The binder, a nanobody, covers a stretch of β-strands on a bacterial DUF2442 domain-containing protein, along with an adjoining loop bearing two prolines and the edges of nearby helices.

Target sequence: MINQCLSYDIVINVTEAEYIPPYKIRLWFSDGVEQIVNFGPFLKKSHHPEIKKYLNQDMFKGFSIANGRLDWNDYDLCFSMQDLYEGTV

Starting binder sequence: QVQLVESGGGLVQAGGSLRLSCAASGFTFSDYDMAWFRRAPGKEREFVAAISLPDGKAYYTDSVKGRFTISRDHAKNTVSLQMNSLRPEDTAVYYCATFASDVNKNYWGQGTRVTVSA

In silico complex, binder last:
């Protein structure tokens, strides 16, 4: 059978998310793990205007959980489950 | 070595005031935020207040707005939480936290206990 499971992201879902100002999100995962992820450094380091627009806090706070994943504006901004789970965005 | 040390907790009557302090040492801040969280008996740790290190902007959970004031002393690398009009619901262990901008890593203090009697 496939020993390199390429579906690790499918096994773990985001179940709840809470904004911690500024630019942090507290995430609860389906396995009971909790993580606070700081997106500030990622946003500030980007050279892409379509990413840097999320430095506007109202834009950033517009995240939601869609299909067990953290999402902004119908996939305009999203992150891998591994990055969120490890807190390394 | 990163250290966060809270102080200023104690017993106070409802309507009273306390000032908490958090001294930070052991790393160079740049765009780091300092925050206060609290844990009431039998509950999860919850966000209370934060202050942005570079610009000094303050953020509060709704239940403490107008009653609590967070402030920062850059020269002393400390953050304070002035708590006015205290209520029994504010009873908790209060934790100082920081979120380093150059590593995605959370640092927590050991907590200071605040008890608000009716």
């Amino acid at each position: 059978m496939i020993n390199q499971c390429l579906s690790y992201d499918i096994v773990i879902n985001v179940t709840e998310a809470e904004y911690i100002p500024p630019y942090k999100i507290r995430l609860w995962f389906s396995d009971g793990v909790e993580q606070i992820v700081n997106f500030g450094p990622f946003l500030k380091k980007s050279h892409h205007p379509e990413i840097k627009k999320y430095l506007n806090q109202d834009m950033f706070k517009g995240f939601s959980i869609a299909n067990g994943r953290l999402d902004w504006n119908d996939y305009d901004l999203c992150f891998s489950m591994q990055d969120l789970y490890e807190g390394t965005v | 070595q990163v250290q966060l040390v809270e102080s200023g907790g104690g017993l106070v009557q409802a309507g009273g005031s306390l000032r908490l302090s958090c001294a930070a040492s052991g790393f160079t801040f740049s765009d780091y935020d300092m925050a206060w969280f609290r844990r009431a008996p039998g509950k999860e740790r919850e966000f209370v207040a934060a202050i942005s290190l570079p610009d000094g902007k303050a953020y509060y959970t709704d239940s403490v707005k107008g009653r609590f004031t967070i402030s920062r002393d850059h020269a002393k690398n400390t953050v304070s939480l002035q708590m006015n009009s205290l209520r029994p619901e504010d009873t908790a262990v209060y934790y100082c936290a920081t979120f380093a901008s150059d590593v995605n890593k959370n640092y927590w203090g050991q907590g200071t206990r605040v008890t608000v009697s009716a």

Numbering runs sequentially along each chain, with no antibody scheme. All structures and binding outcomes here are computed, and none is measured.

At the start, the binder's framework residues F37, F47 and W108 together cover target I20, P21 and I36. Among its recognition loops (CDRs), D33 forms a salt bridge with target K24, Y59 rests on target P21 and P22, F99 lies against target K24 and I36, and N106 hydrogen-bonds to the backbone of target I36. Each design is made from, and compared with, the best so far, called the parent sequence.

## Design 1: positions 99 and 104

Swapping F to D at position 99 and N to H at position 104 appears detrimental to predicted binding. In the parent's CDR3, F99 contacts target K24 and I36, while N104 only grazes target G87 and T88. The variant cannot be placed reliably. Trading a nonpolar ring for a carboxylate plausibly costs packing, though either swap could be responsible.

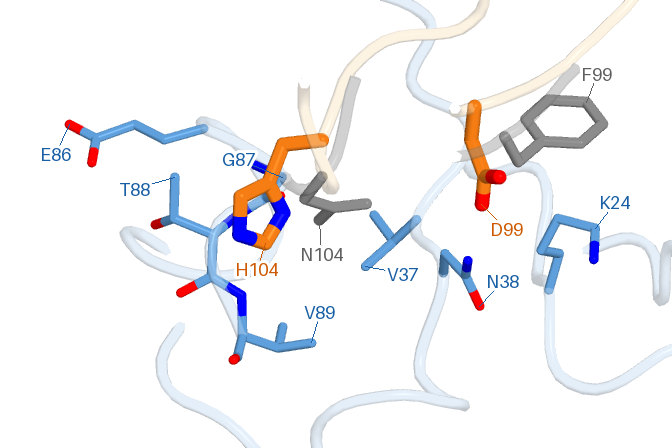
F to D at position 99 and N to H at position 104, overlaid on the parent's pose, with old side chains gray, new ones orange and target residues, including K24, N38 and G87, blue. In every panel, a dashed line is a polar contact in that particular model; a bond that most other predictions lack is treated as absent in the text.

## Design 2: positions 59 and 100

With Y to F at position 59 and A to G at position 100, modelled recognition of the target about equals that of the parent sequence, which is kept. Phenylalanine retains the CDR2 ring that meets target P21 and P22, and A100 in CDR3 has no stable contact to lose. That may explain the tolerance, although the variant's pose is uncertain.

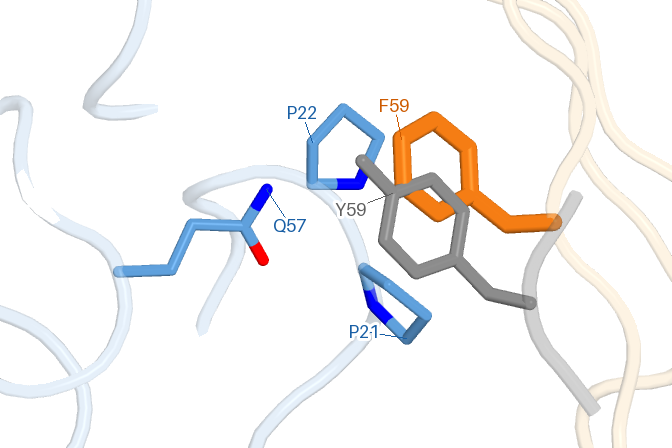
Y to F at position 59, with target P21, P22 and Q57.

## Design 3: positions 33 and 100

Swapping D to R at position 33 and A to F at position 100 makes for a worse predicted binder. Arginine puts a positive charge where CDR1 pairs with target K24, and phenylalanine adds bulk to CDR3. Repulsion and crowding are both plausible, but no dependable pose emerges to distinguish them.

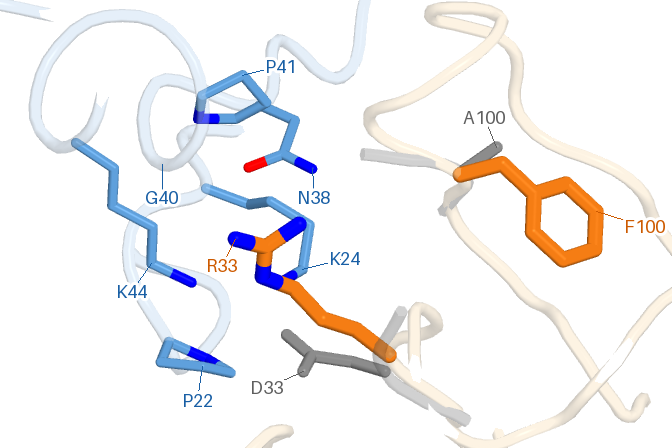
D to R at position 33 and A to F at position 100, overlaid on the parent's pose near target P22, K24 and N38.

## Design 4: position 101

S to R at position 101 appears detrimental to computed binding. The small CDR3 serine lightly brushes target N38 and P41. Arginine's contacts are unresolved, but its length or positive charge may suit this spot poorly.

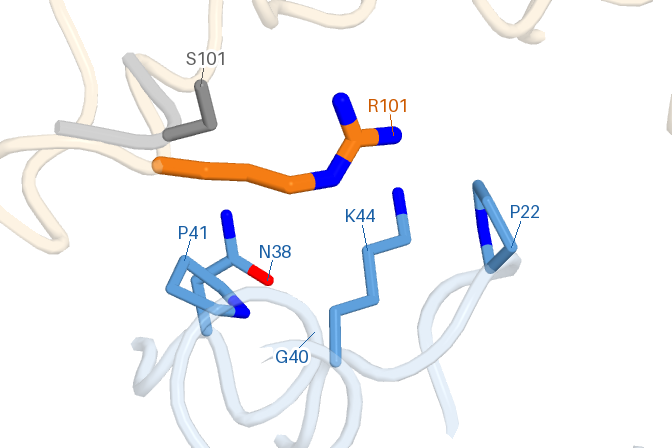
S to R at position 101, overlaid on the parent's pose near target N38, P41 and K44.

## Design 5: position 99

With F to L at position 99, predicted recognition is poorer than in the parent sequence. The ring lying against target K24 and I36 gives way to a smaller, branched side chain, and no clear pose results. Since leucine is also nonpolar, hydrophobicity alone seems insufficient here.

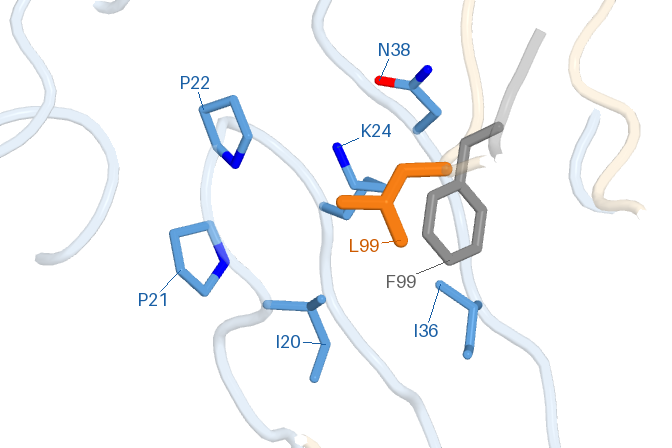
F to L at position 99, overlaid on the parent's pose near target K24, I36 and N38.

## Design 6: positions 59 and 99

Y to V at position 59 with F to L at position 99 makes for a worse binder in the model. Two rings go, one from target P21 and P22, the other from target K24 and I36, and the new contacts are uncertain. Leucine is unfavorable alone, so valine's share is unknown.

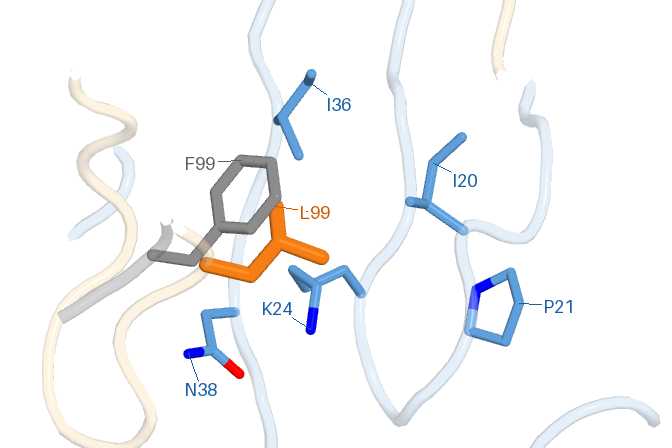
F to L at position 99, overlaid on the parent's pose near target I20, K24 and I36.

## Design 7: positions 53 and 101

Swapping L to S at position 53 and S to D at position 101 appears strongly beneficial to predicted binding. Where S101 hardly reaches the target, D101 hydrogen-bonds to target N38 and sits against P41. A short carboxylate is a natural acceptor for an asparagine amide. In CDR2, L53 has no consistent partner, whereas S53 just reaches target K44. The hydrogen bond is an attractive explanation, but neither swap is tested alone. Both enter the parent sequence.

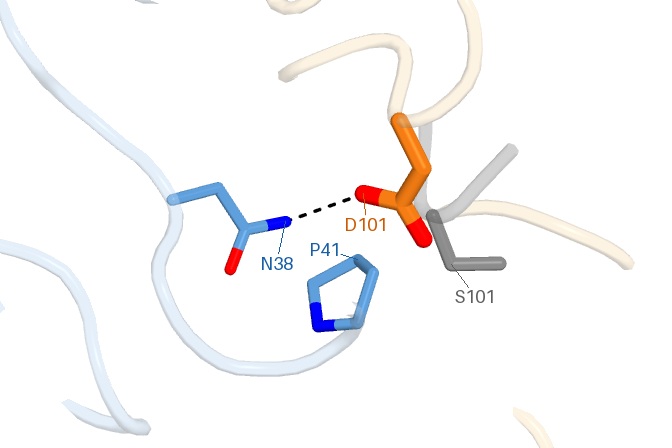
S to D at position 101, with target N38 and P41.

## Design 8: positions 59 and 106

With Y to F at position 59 and N to M at position 106, computed recognition is poorer than in the new parent. F59 touches target P22 and Q57 but lacks tyrosine's P21 contact and hydrogen bond to Q57. In CDR3, M106 gives up the backbone hydrogen bond to target I36 and scarcely meets that residue. The binder also shifts, and its F37 leaves target I20, so the cost cannot be assigned to one contact.

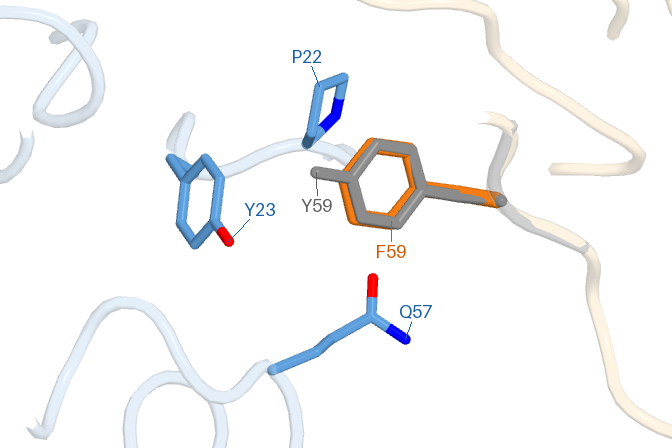
Y to F at position 59, with the parent overlaid on the new pose near target P22, Y23 and Q57.

## Design 9: position 106

Against the target, N to F at position 106 makes for a better predicted binder. The backbone hydrogen bond to target I36 goes, but the ring spans target I20, K24 and I36. Binder F99 also gains contact with target N38, while binder R45 loses a backbone hydrogen bond to target R26. Covering two isoleucines and the lysine's hydrocarbon stem probably outweighs the lost bonds. F106 joins the parent sequence.

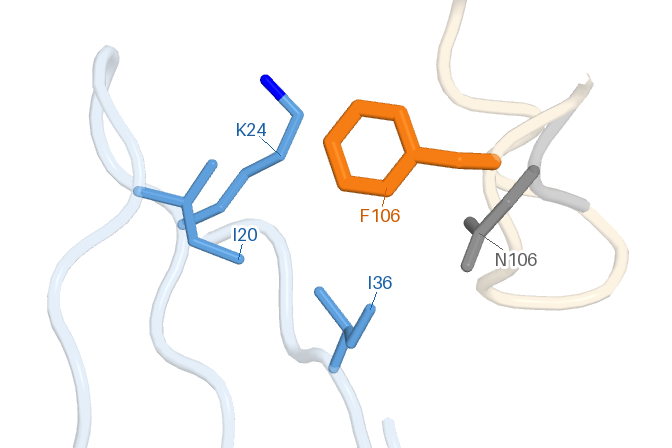
N to F at position 106, with the parent overlaid on the new pose near target I20, K24 and I36.

## Design 10: positions 59 and 106

Swapping Y to Q at position 59 and F to W at position 106 appears highly detrimental to modelled binding. A flexible amide replaces the ring on target P21, P22 and Q57, and a larger ring replaces the one on target I20, K24 and I36. Either could spoil the fit, and there is no trustworthy pose to show how.

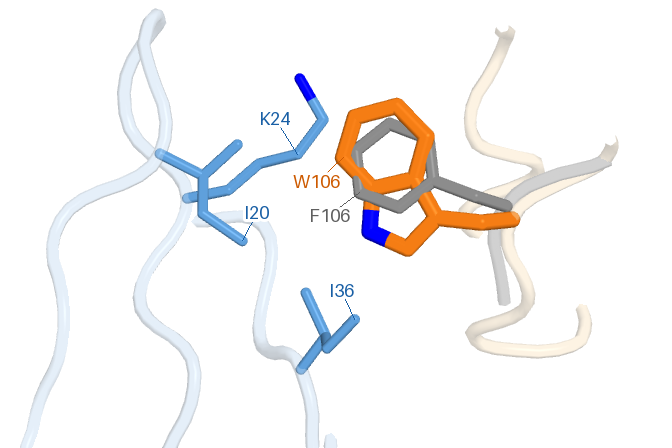
F to W at position 106, overlaid on the parent's pose near target I20, K24 and I36.

## Design 11: positions 53 and 99

With S to D at position 53 and F to M at position 99, predicted recognition is far poorer than in the parent sequence. M99 keeps the same target partners, K24, I36 and N38. D53 loses serine's faint contact with target K44, and binder F106 parts from target I20. These modest changes do not readily explain so large a drop.

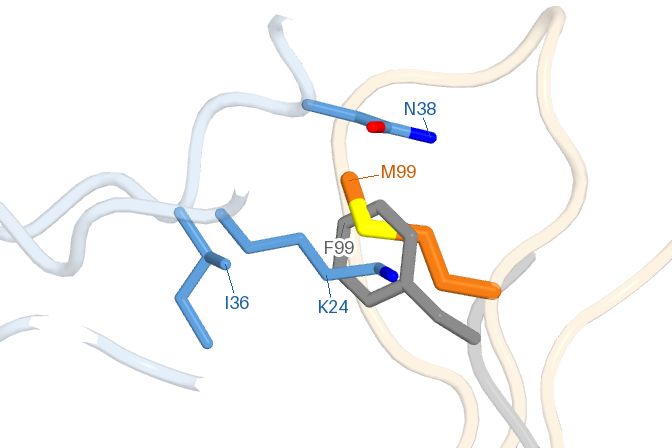
F to M at position 99, with target K24, I36 and N38.

## Design 12: position 59

Y to K at position 59 makes for a much worse binder in the model. The nanobody adopts a different pose, with K59 against target D9 instead of P21, P22 and Q57. Aromatic faces stack well on proline rings, and a flexible, charged lysine presumably cannot supply that anchor.

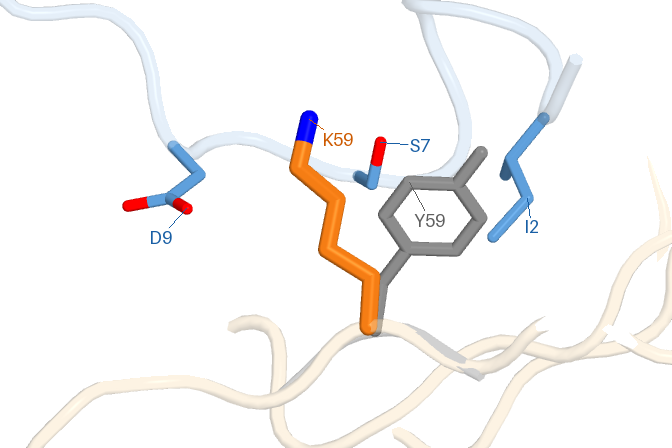
Y to K at position 59, with the parent overlaid on the new pose near target I2, S7 and D9.

## Design 13: position 104

N to I at position 104 appears severely detrimental to predicted binding. The parent's N104 lies against target G87, whereas the variant has no well-defined placement. A branched, nonpolar side chain may fit poorly beside glycine's exposed backbone, though one contact hardly explains the size of the loss.

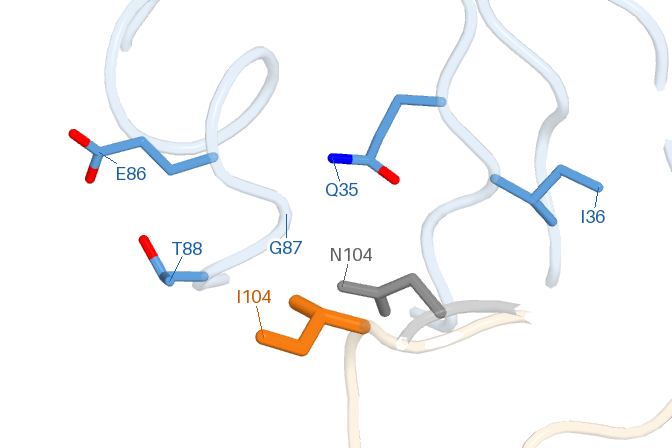
N to I at position 104, with target E86, G87 and T88.

## Design 14: positions 50 and 59

With A to F at position 50 and Y to Q at position 59, modelled recognition falls far below that of the parent sequence. In CDR2, A50 skims target P21 and P22, which Y59 also covers. Phenylalanine may crowd these prolines while glutamine removes their stacking partner, but the pose is uncertain and the effects are inseparable.

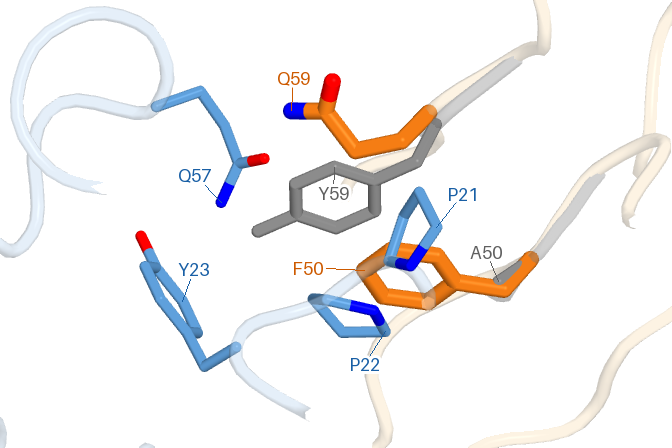
A to F at position 50 and Y to Q at position 59, overlaid on the parent's pose near target P21, P22 and Q57.

## Design 15: position 106

F to W at position 106 makes for a far worse predicted binder. Phenylalanine fits across target I20, K24 and I36, while tryptophan yields no reliable pose, suggesting a limit on ring size or shape. This swap could by itself account for design 10, leaving glutamine's effect at position 59 unsettled.

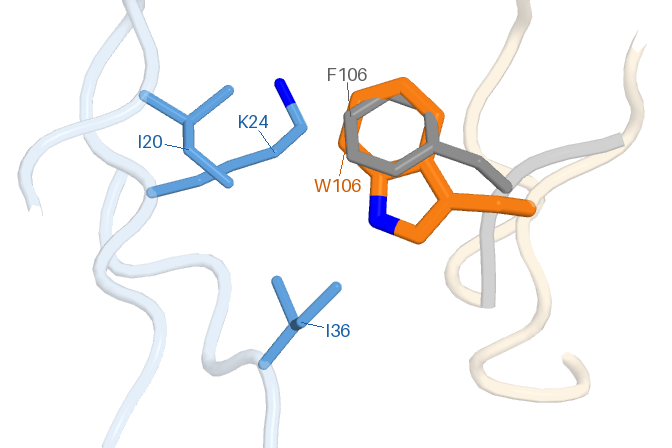
F to W at position 106, overlaid on the parent's pose near target I20, K24 and I36.

## Design 16: positions 56 and 59

Swapping G to D at position 56 and Y to F at position 59 appears largely inconsequential for computed binding, and the parent sequence stays. Position 56 in CDR2 has no lasting contact either way, and F59 preserves the packing against target P21, P22 and Q57. Binder S53 gains a backbone hydrogen bond to target K44. As in design 2, tyrosine's hydroxyl seems dispensable.

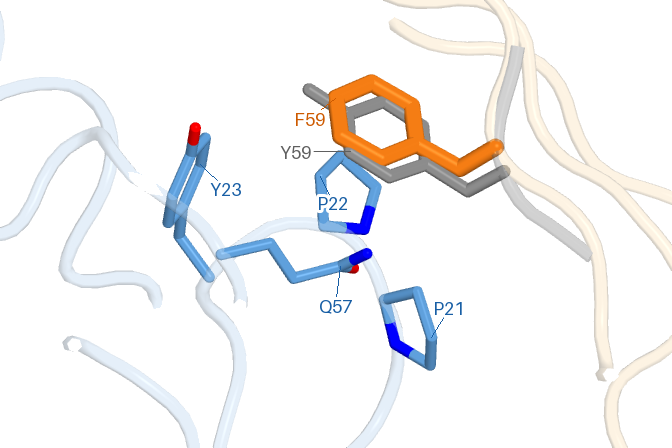
Y to F at position 59, with target P21, P22, Y23 and Q57.

## What the predictions favor

The best overall is design 9, carrying L to S at position 53, S to D at position 101 and N to F at position 106. It is predicted to bind far better than the start, with moderate confidence in its interface.

Final binder sequence: QVQLVESGGGLVQAGGSLRLSCAASGFTFSDYDMAWFRRAPGKEREFVAAISSPDGKAYYTDSVKGRFTISRDHAKNTVSLQMNSLRPEDTAVYYCATFADDVNKFYWGQGTRVTVSA

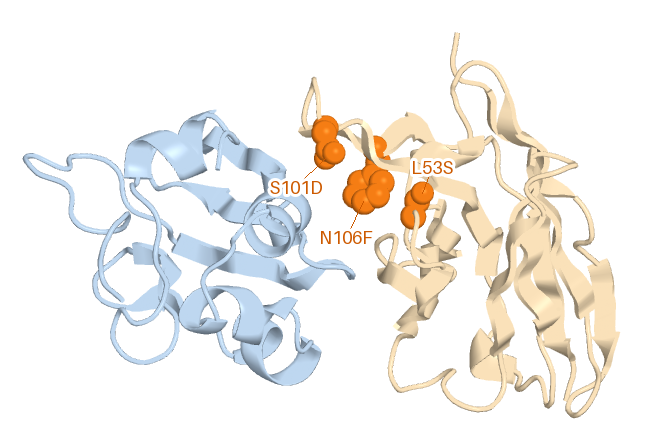
The whole final complex, with the target pale blue, the binder pale orange and side chains that differ from the start as orange spheres.

The predictions favor aromatic rings of the proper size: phenylalanines at binder positions 99 and 106 over target K24 and I36, and tyrosine or phenylalanine at 59 against target P21 and P22. Framework F37 and F47 extend this cover over target I20 and P21. Around the rings they favor short polar side chains: D33 for target K24, N104 beside target G87, and D101 for target N38, accompanied by serine at 53.

Swaps to avoid, each disfavored alone, are leucine at 99, tryptophan at 106, lysine at 59, arginine at 101 and isoleucine at 104. Charge reversal at 33, bulk at 50 or 100, glutamine at 59 and methionine at 99 or 106 are also suspect, though seen only alongside other swaps.